Client: Here are the sequences. The target is a Mor transcription activator domain-containing protein from Sphingomonas, possibly just one domain of it: MRTRHAPDLVELIGEAAFVRLAEAFGGTRLYIPSKLDPDHEIVEAVGKDAAILLVERLAPDVIKVPLAREIRARHYRARNWSNARIARALQITESGVEKLFRRVPDDAKSSPQLDMFR

The starting design is a 94-residue minibinder: SEAERRMREADYLMRKIVELSRLKEEAKRRAARSGSGGFREVKRAFDELEKEFQNFLTKYFKGEVENFDEQVRDLKRRMRNLKRSLKRLLRELQ

Backbone model:
Amino acid sequence: MRTRHAPDLVELIGEAAFVRLAEAFGGTRLYIPSKLDPDHEIVEAVGKDAAILLVERLAPDVIKVPLAREIRARHYRARNWSNARIARALQITESGVEKLFRRVPDDAKSSPQLDMFR
Amino acid sequence: SEAERRMREADYLMRKIVELSRLKEEAKRRAARSGSGGFREVKRAFDELEKEFQNFLTKYFKGEVENFDEQVRDLKRRMRNLKRSLKRLLRELQ
Repeated sequence: MRTRHAPDLVELIGEAAFVRLAEAFGGTRLYIPSKLDPDHEIVEAVGKDAAILLVERLAPDVIKVPLAREIRARHYRARNWSNARIARALQITESGVEKLFRRVPDDAKSSPQLDMFR
Repeated sequence: SEAERRMREADYLMRKIVELSRLKEEAKRRAARSGSGGFREVKRAFDELEKEFQNFLTKYFKGEVENFDEQVRDLKRRMRNLKRSLKRLLRELQ
């Protein structure tokens, strides 16, 4: 089984399709079959084009789909969702949402990779 | 715990289906070179098994698997039998 990181999957199928994948399968293992039926749950979740890319590039494989709360929160915020709406979608508290968007305190030399949280 | 045991069993089956798929792809490649007709039957068996395994996983993730241990035992037996058939075919094809 191969662990796929969220940025790799975003690059493969695009952010919108990746968010749908994480919404449907996040935190679970997902078998990517060598042959997809049109009514397969992967197709229903991410759409035909993204599902084809998953099969072509990853099949046959088992992947662990990340929860990707940080990427999802940023995606939802870009669509002007409130903290309450984001919290419900991520199944965490509004305080948890605030924490996701909070910068790492202190050192100005902190990682420049905070764009995934905003 | 029972949930952790079931997760390990499902994980085992997932690894086995990937292994079988890889053997099937190698058999396909060799059969294309030699023109052998033995691959079609093995491919059909794999496609059937993969479909049933996908159905099993769908129910497992929903917590709806009936007779979990019996289904796992059956899938394991069929995977072993198919692996044997695939390895035999690979030896025959070079």

What does the site look like?

Consultant: The target offers strand residues T28 to Y31, D61 and V62, loop residues including P33 to K35, H40 and P60, and helical F25, E41 and E44. On the binder's first helix, D11 forms a salt bridge with target R29, while M14, I17, V18 and S21 cover target R29, Y31 and P60 to V62. On its second, E50, Q54 and T58 hydrogen-bond to target Y31 and S34, H40, and E41, respectively. Every structure and outcome here is computed, and none is measured.

Client: With the starting design as the baseline, how does the binder fare with D11Y/I17R/E50Q/F53A?

Consultant: It scores below the baseline. No reliable pose emerges, so the new contacts are unknown. D11Y removes the charge paired with target R29, and the other edits all alter neighbors of target Y31, so several causes are plausible.

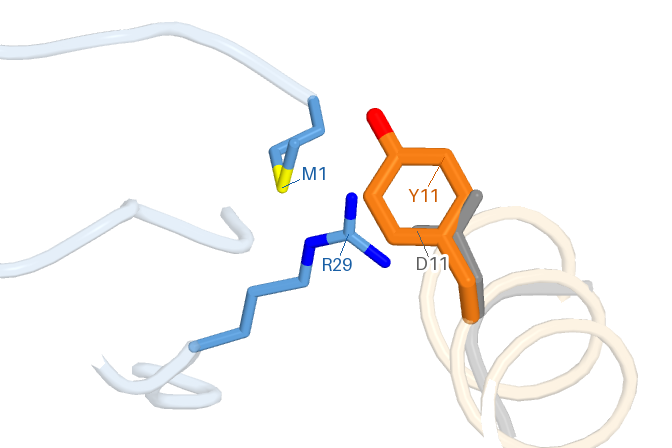
D11Y near target M1 and R29, overlaid on the baseline pose, with the old side chain gray, the new one orange and target residues blue. Only one of the repeated predictions is pictured each time, with dashes for its possible hydrogen bonds; the text goes by what most predictions agree on, which may be fewer bonds.

Client: What about R15E/F46L/Q54S?

Consultant: This candidate is favored by the calculation and becomes the baseline. Binder Q54 lies against target P33 and H40; the smaller serine keeps the H40 hydrogen bond and adds one to the Y31 backbone. Binder S21 also bonds to target Y31, and binder K51 pairs with target D39. Neither E15 nor L46 holds a steady contact, though their edits may still contribute.

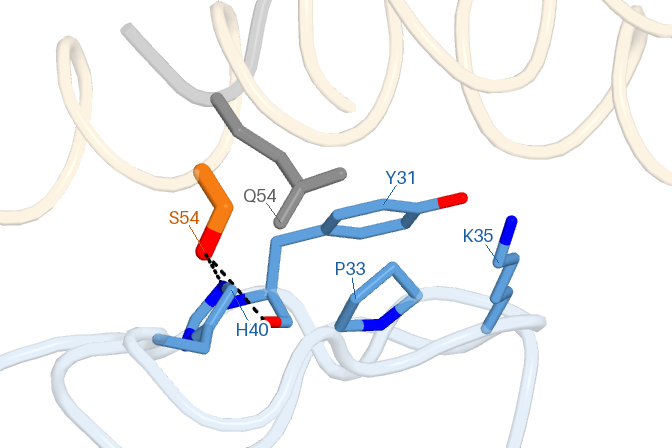
Q54S with target Y31, P33, K35 and H40.

Client: And I17M/L20V?

Consultant: The pair is predicted to be beneficial and is carried forward. Binder M17 rests on target Y31, as isoleucine does, while position 20 stays off the interface. Flexible methionine may fit the ring better, but the edits are not separated. Elsewhere, binder R22, D47 and E50 gain packing against target P60, K35 and S34, respectively.

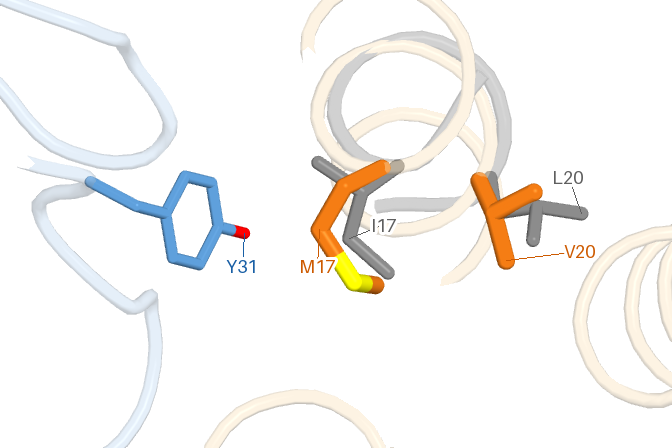
I17M and L20V with target Y31.

Client: What does K24E/T58F do?

Consultant: It is predicted to be neutral, so the baseline stays. K24E loses a hydrogen bond to target S34. T58F gives up its hydrogen bond to target E41 but packs against both E41 and F25. Gains and losses may cancel.

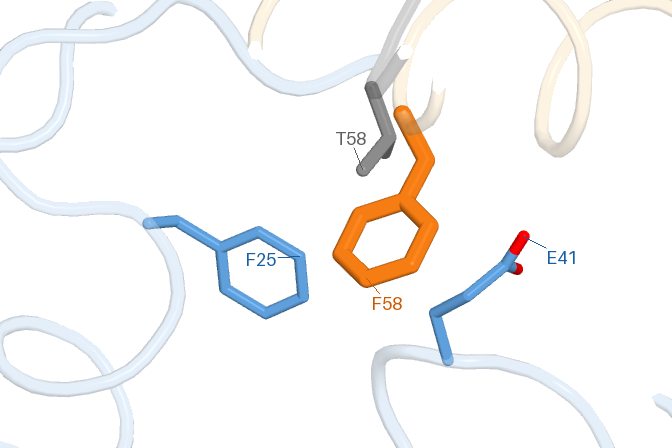
T58F with target F25 and E41.

Client: How about R22N/F53I?

Consultant: The calculation strongly disfavors it and finds no dependable pose. In the baseline, binder R22 lies against target P60, and binder F53 against target Y31. Asparagine has less reach and isoleucine lacks a flat ring, so either could undermine the packing.

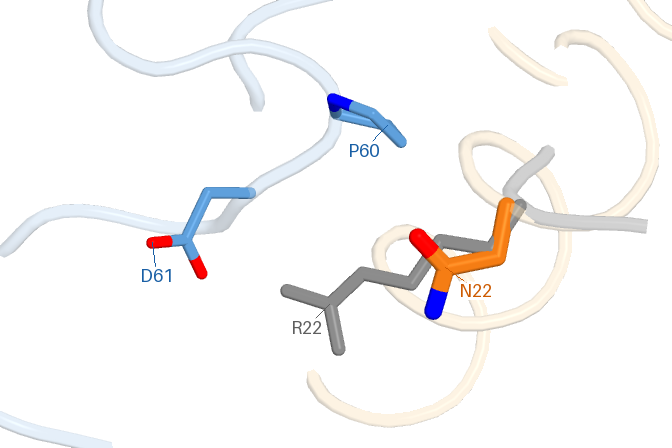
R22N overlaid on the baseline pose, near target P60 and D61.

Client: Where does D11E/E50N/F61R land?

Consultant: Above the baseline, which it replaces. Binder F61 only packs against target T28 and R29. Arginine there lies on target F25, hydrogen-bonds to T28 and the R29 backbone, and forms a salt bridge with E41, which suggests a good match for this partly polar patch. Binder E11 keeps the bridge to target R29 and adds packing. Binder N50 retains the hydrogen bond to target Y31 but drops glutamate's contacts with P33 to K35. The gain belongs to the three edits together.

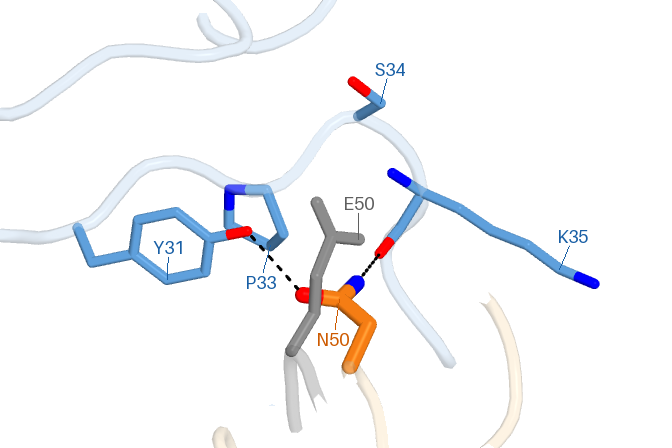
E50N with target Y31, P33, S34 and K35.

Client: What happens with M17F/V18Y/N50Y/L57I?

Consultant: It is predicted to be highly deleterious, and the complex cannot be placed with confidence. All four original residues touch target Y31. Adding three aromatic rings around that tyrosine may overcrowd it.

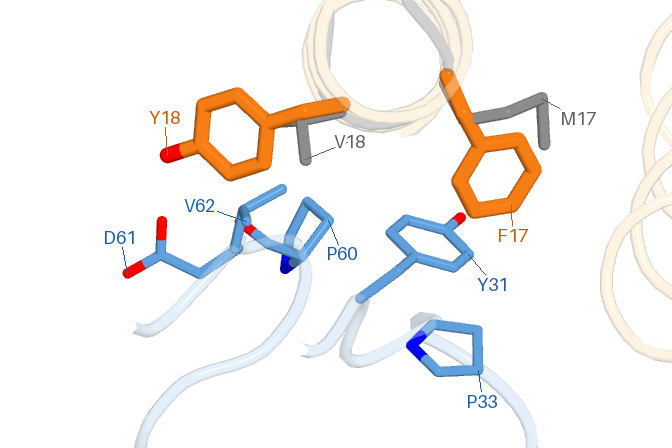
V18Y and M17F overlaid on the baseline pose, near target Y31, P33, P60, D61 and V62.

Client: And M14L/R61Y?

Consultant: That scores far below the baseline. Binder Y61 packs against target R29 and V62 but makes none of arginine's hydrogen bonds or its bridge to target E41, a likely cost. Binder L14 keeps target Y31 and V62 while trading R29 for D61, and binder V18 loses some packing.

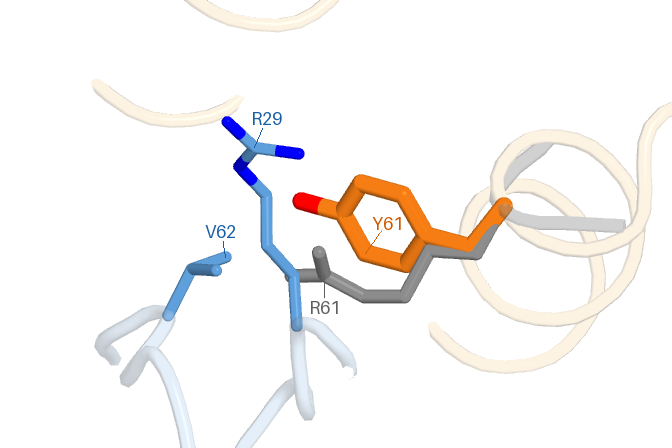
R61Y with target R29 and V62, the old binder overlaid on the new pose.

Client: How does F39Y/N50D/R61E/R78K compare?

Consultant: It is expected to reduce affinity sharply. Binder E61 bridges to target R29 and keeps the backbone hydrogen bond, but loses target F25 and E41, so one salt bridge apparently cannot stand in for another. Binder D50 still bonds to target Y31, while M14 and V18 slip off that ring. Binder positions 39 and 78 make no stable contact.

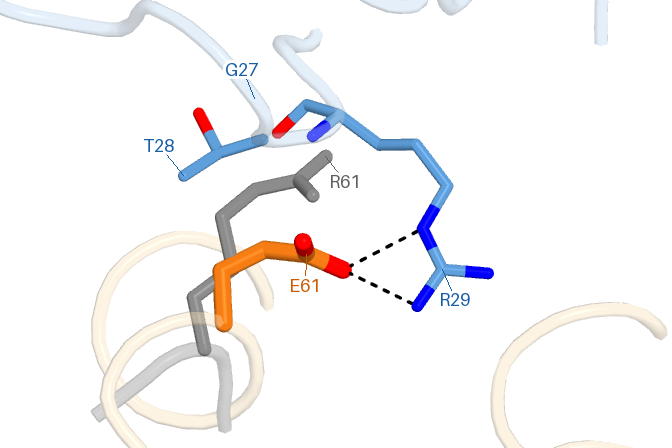
R61E with target G27, T28 and R29, the old binder overlaid on the new pose.

Client: What about M14V/E15V/N50D/T58Y?

Consultant: This set is heavily disfavored by the calculation and yields no trustworthy pose. Valine is probably too short to span target R29, Y31 and V62 as binder M14 does. Binder E15 and T58 only graze the target, and N50D alters a partner of target Y31; their shares are unknown.

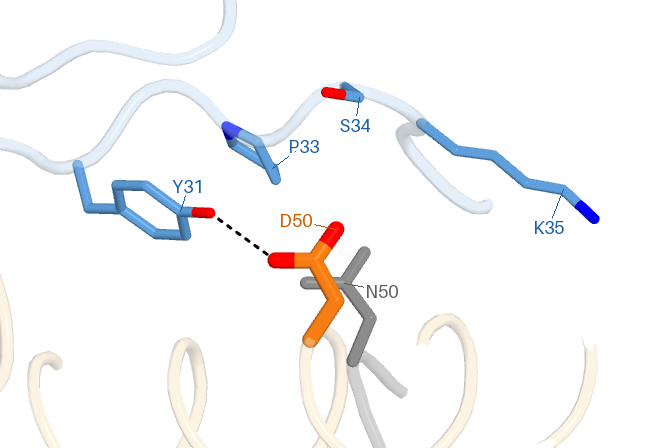
N50D with target Y31, P33, S34 and K35.

Client: And V18A/K51R/D74Y?

Consultant: It scores about level with the baseline and is not adopted. Binder A18 keeps target Y31 but loses P60 and D61. R51 preserves lysine's bridge to target D37, and binder position 74 is out of contact. Binder N50 and L57 let go of target Y31, perhaps offset by a hydrogen bond to it from binder S21 and a bridge between binder D47 and target K35.

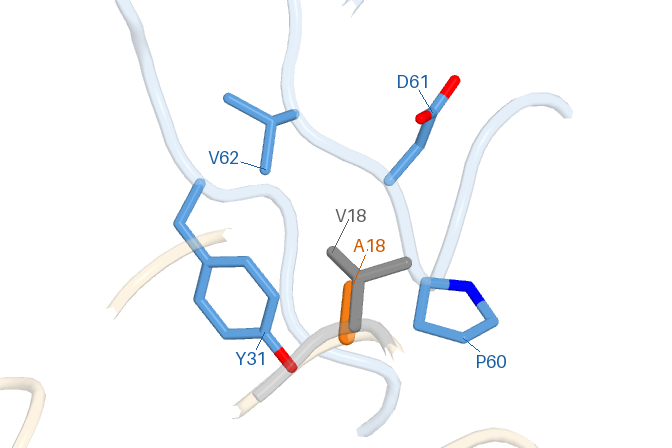
V18A with target Y31, P60, D61 and V62.

Client: What does E11D/D47E/L57I give?

Consultant: These edits are predicted to be deleterious, conservative as they are. Binder D11 matches glutamate's contacts with target R29, and position 47 loses only a faint touch on target K35. The clearest change is at binder 57, where isoleucine, branched nearer the backbone, leaves target Y31 and merely brushes E41. That may be the cost.

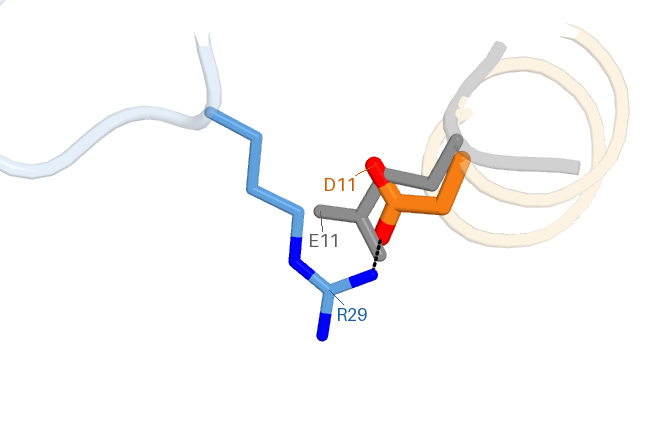
E11D with target R29.

Client: How about V18A/G35P/K51R/S54N?

Consultant: The calculation disfavors it. Binder A18 hardly reaches valine's packing partners, R51 loses the bridge to target D37, and N54 leans on target H40 without serine's hydrogen bond. Binder P35 is in a loop off the interface. Since V18A/K51R also appears in a neutral candidate, suspicion falls on the other edits or the combination.

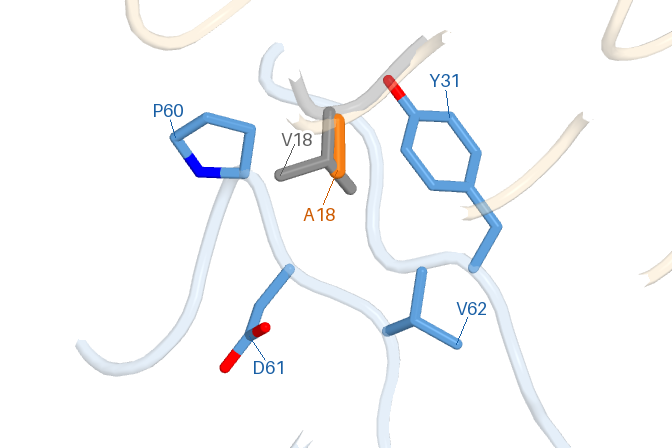
V18A with target Y31, P60, D61 and V62.

Client: And E11W/D47E/F53W?

Consultant: It falls far below the baseline, with no credible pose. Tryptophan at binder 11 cannot form the salt bridge with target R29, and at 53 it may be too large against target Y31. D47E changes only a marginal contact.

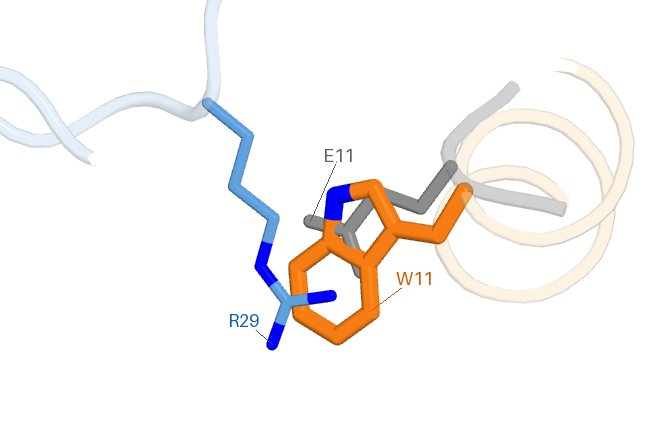
E11W with target R29.

Client: What is the prediction for K51Y/L57Y?

Consultant: A large drop in affinity is expected. Binder Y51 touches target D37 but lacks lysine's charge for a salt bridge. Binder Y57 abandons target Y31 and only skims R29 and E41, suggesting that leucine's shape suits this spot better.

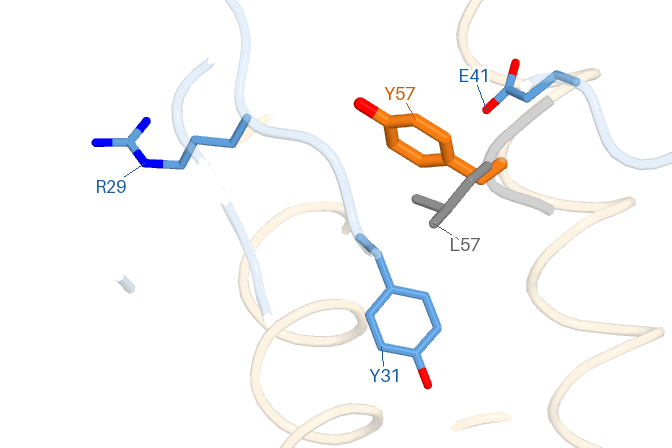
L57Y with target R29, Y31 and E41.

Client: How does E25D/D47E/F53D/R61Y fare?

Consultant: It is strongly disfavored, and its pose is unresolved. F53D puts a charge where a ring meets target Y31, and R61Y removes the partner of target E41. Both seem likelier causes than the edits at binder 25 and 47, which sit at the fringe.

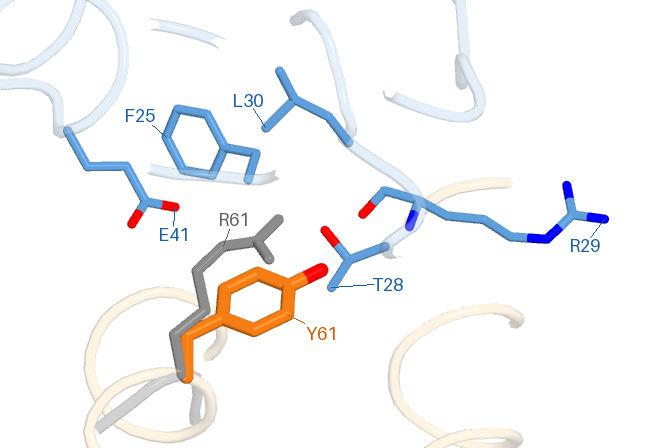
R61Y overlaid on the baseline pose, near target F25, T28, R29, L30 and E41.

Client: And N50A/S54Q/R61F?

Consultant: The prediction is severely deleterious. Binder A50 cannot hydrogen-bond to target Y31, and F61 scarcely meets target R29 and E41, losing arginine's polar network. Binder Q54 still bonds to target H40. Both Q54 and F61 are starting residues, so their effect may depend on their surroundings.

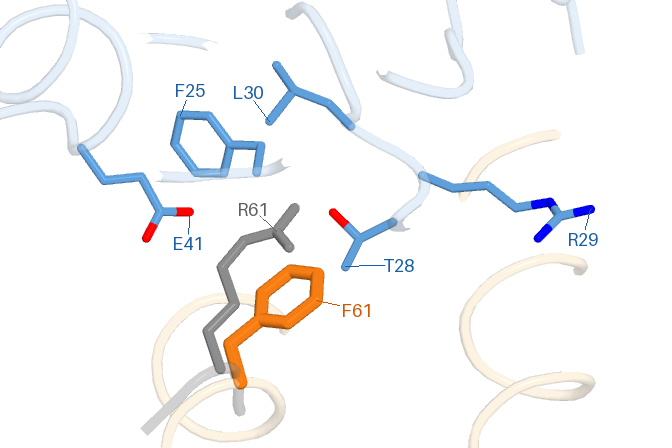
R61F with target F25, T28, R29, L30 and E41.

Client: What about G35P/N55R/T58K/R78K?

Consultant: It is expected to enhance affinity and becomes the baseline. Binder T58 only grazes target E41, whereas the longer, positive lysine reaches target E44 for a salt bridge. Binder D47 also pairs with target K35, although binder K43 comes close to that same positive charge. The other edited residues have no steady target contact, so T58K is a plausible contributor, though it is not isolated.

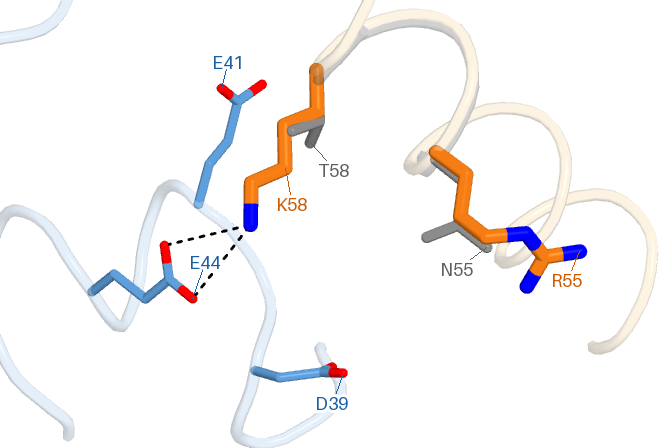
T58K and N55R with target D39, E41 and E44.

Client: And S21N/L57K?

Consultant: It scores far below the baseline and gives no convincing pose. Binder S21 sits against target P60, where asparagine may be too bulky, and L57K puts a charge in place of hydrophobic packing on target Y31.

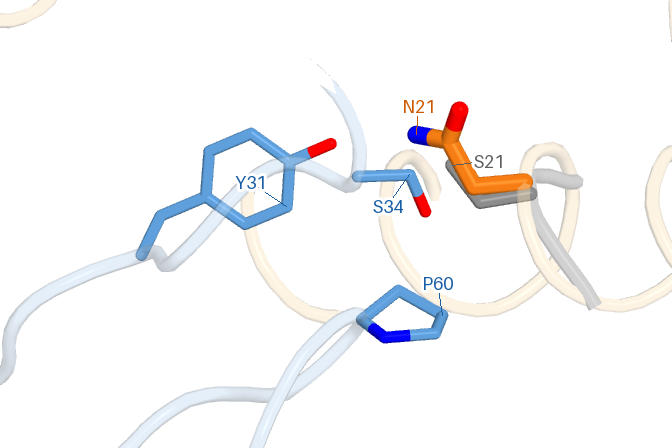
S21N overlaid on the baseline pose, near target Y31, S34 and P60.

Client: Which design is best overall?

Consultant: The one that accumulates R15E/F46L/Q54S, I17M/L20V, D11E/E50N/F61R and G35P/N55R/T58K/R78K. It scores far above the start, with a confidently predicted interface.

Its sequence is: SEAERRMREAEYLMEKMVEVSRLKEEAKRRAARSPSGGFREVKRALDELNKEFSRFLKKYRKGEVENFDEQVRDLKRKMRNLKRSLKRLLRELQ

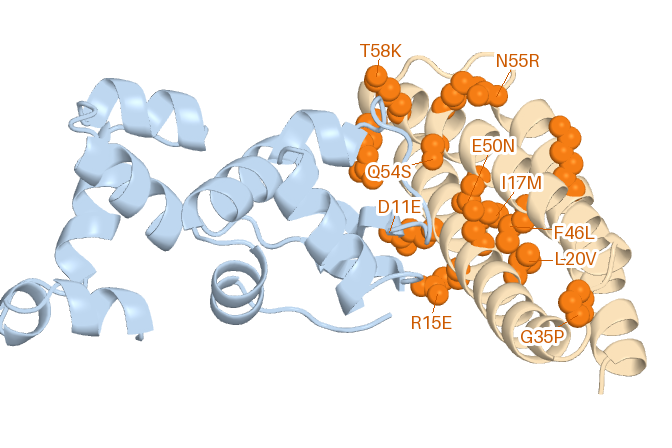
The final complex, with the target pale blue, the binder pale orange and side chains that differ from the start as orange spheres.

Client: So what does this target want from a binder?

Consultant: The predictions favor a hydrophobic cradle for target Y31, built from binder M14, M17, V18, F53 and L57, with N50 supplying a hydrogen bond. Around it, they favor an acid at binder 11 for target R29, serine at 54 for target H40, and binder S21 and R22 beside target P60 and D61. Positive side chains suit the acidic edge: binder K51 by target D37, K58 by target E44, and R61 by target E41, where it also engages F25, T28 and the R29 backbone.

They argue against crowding target Y31 with extra rings, losing the acid at binder 11, or replacing binder M14, F53, L57 or R61. Every candidate that replaces one of those four scores lower, but each carries other edits too, so these preferences remain inferences.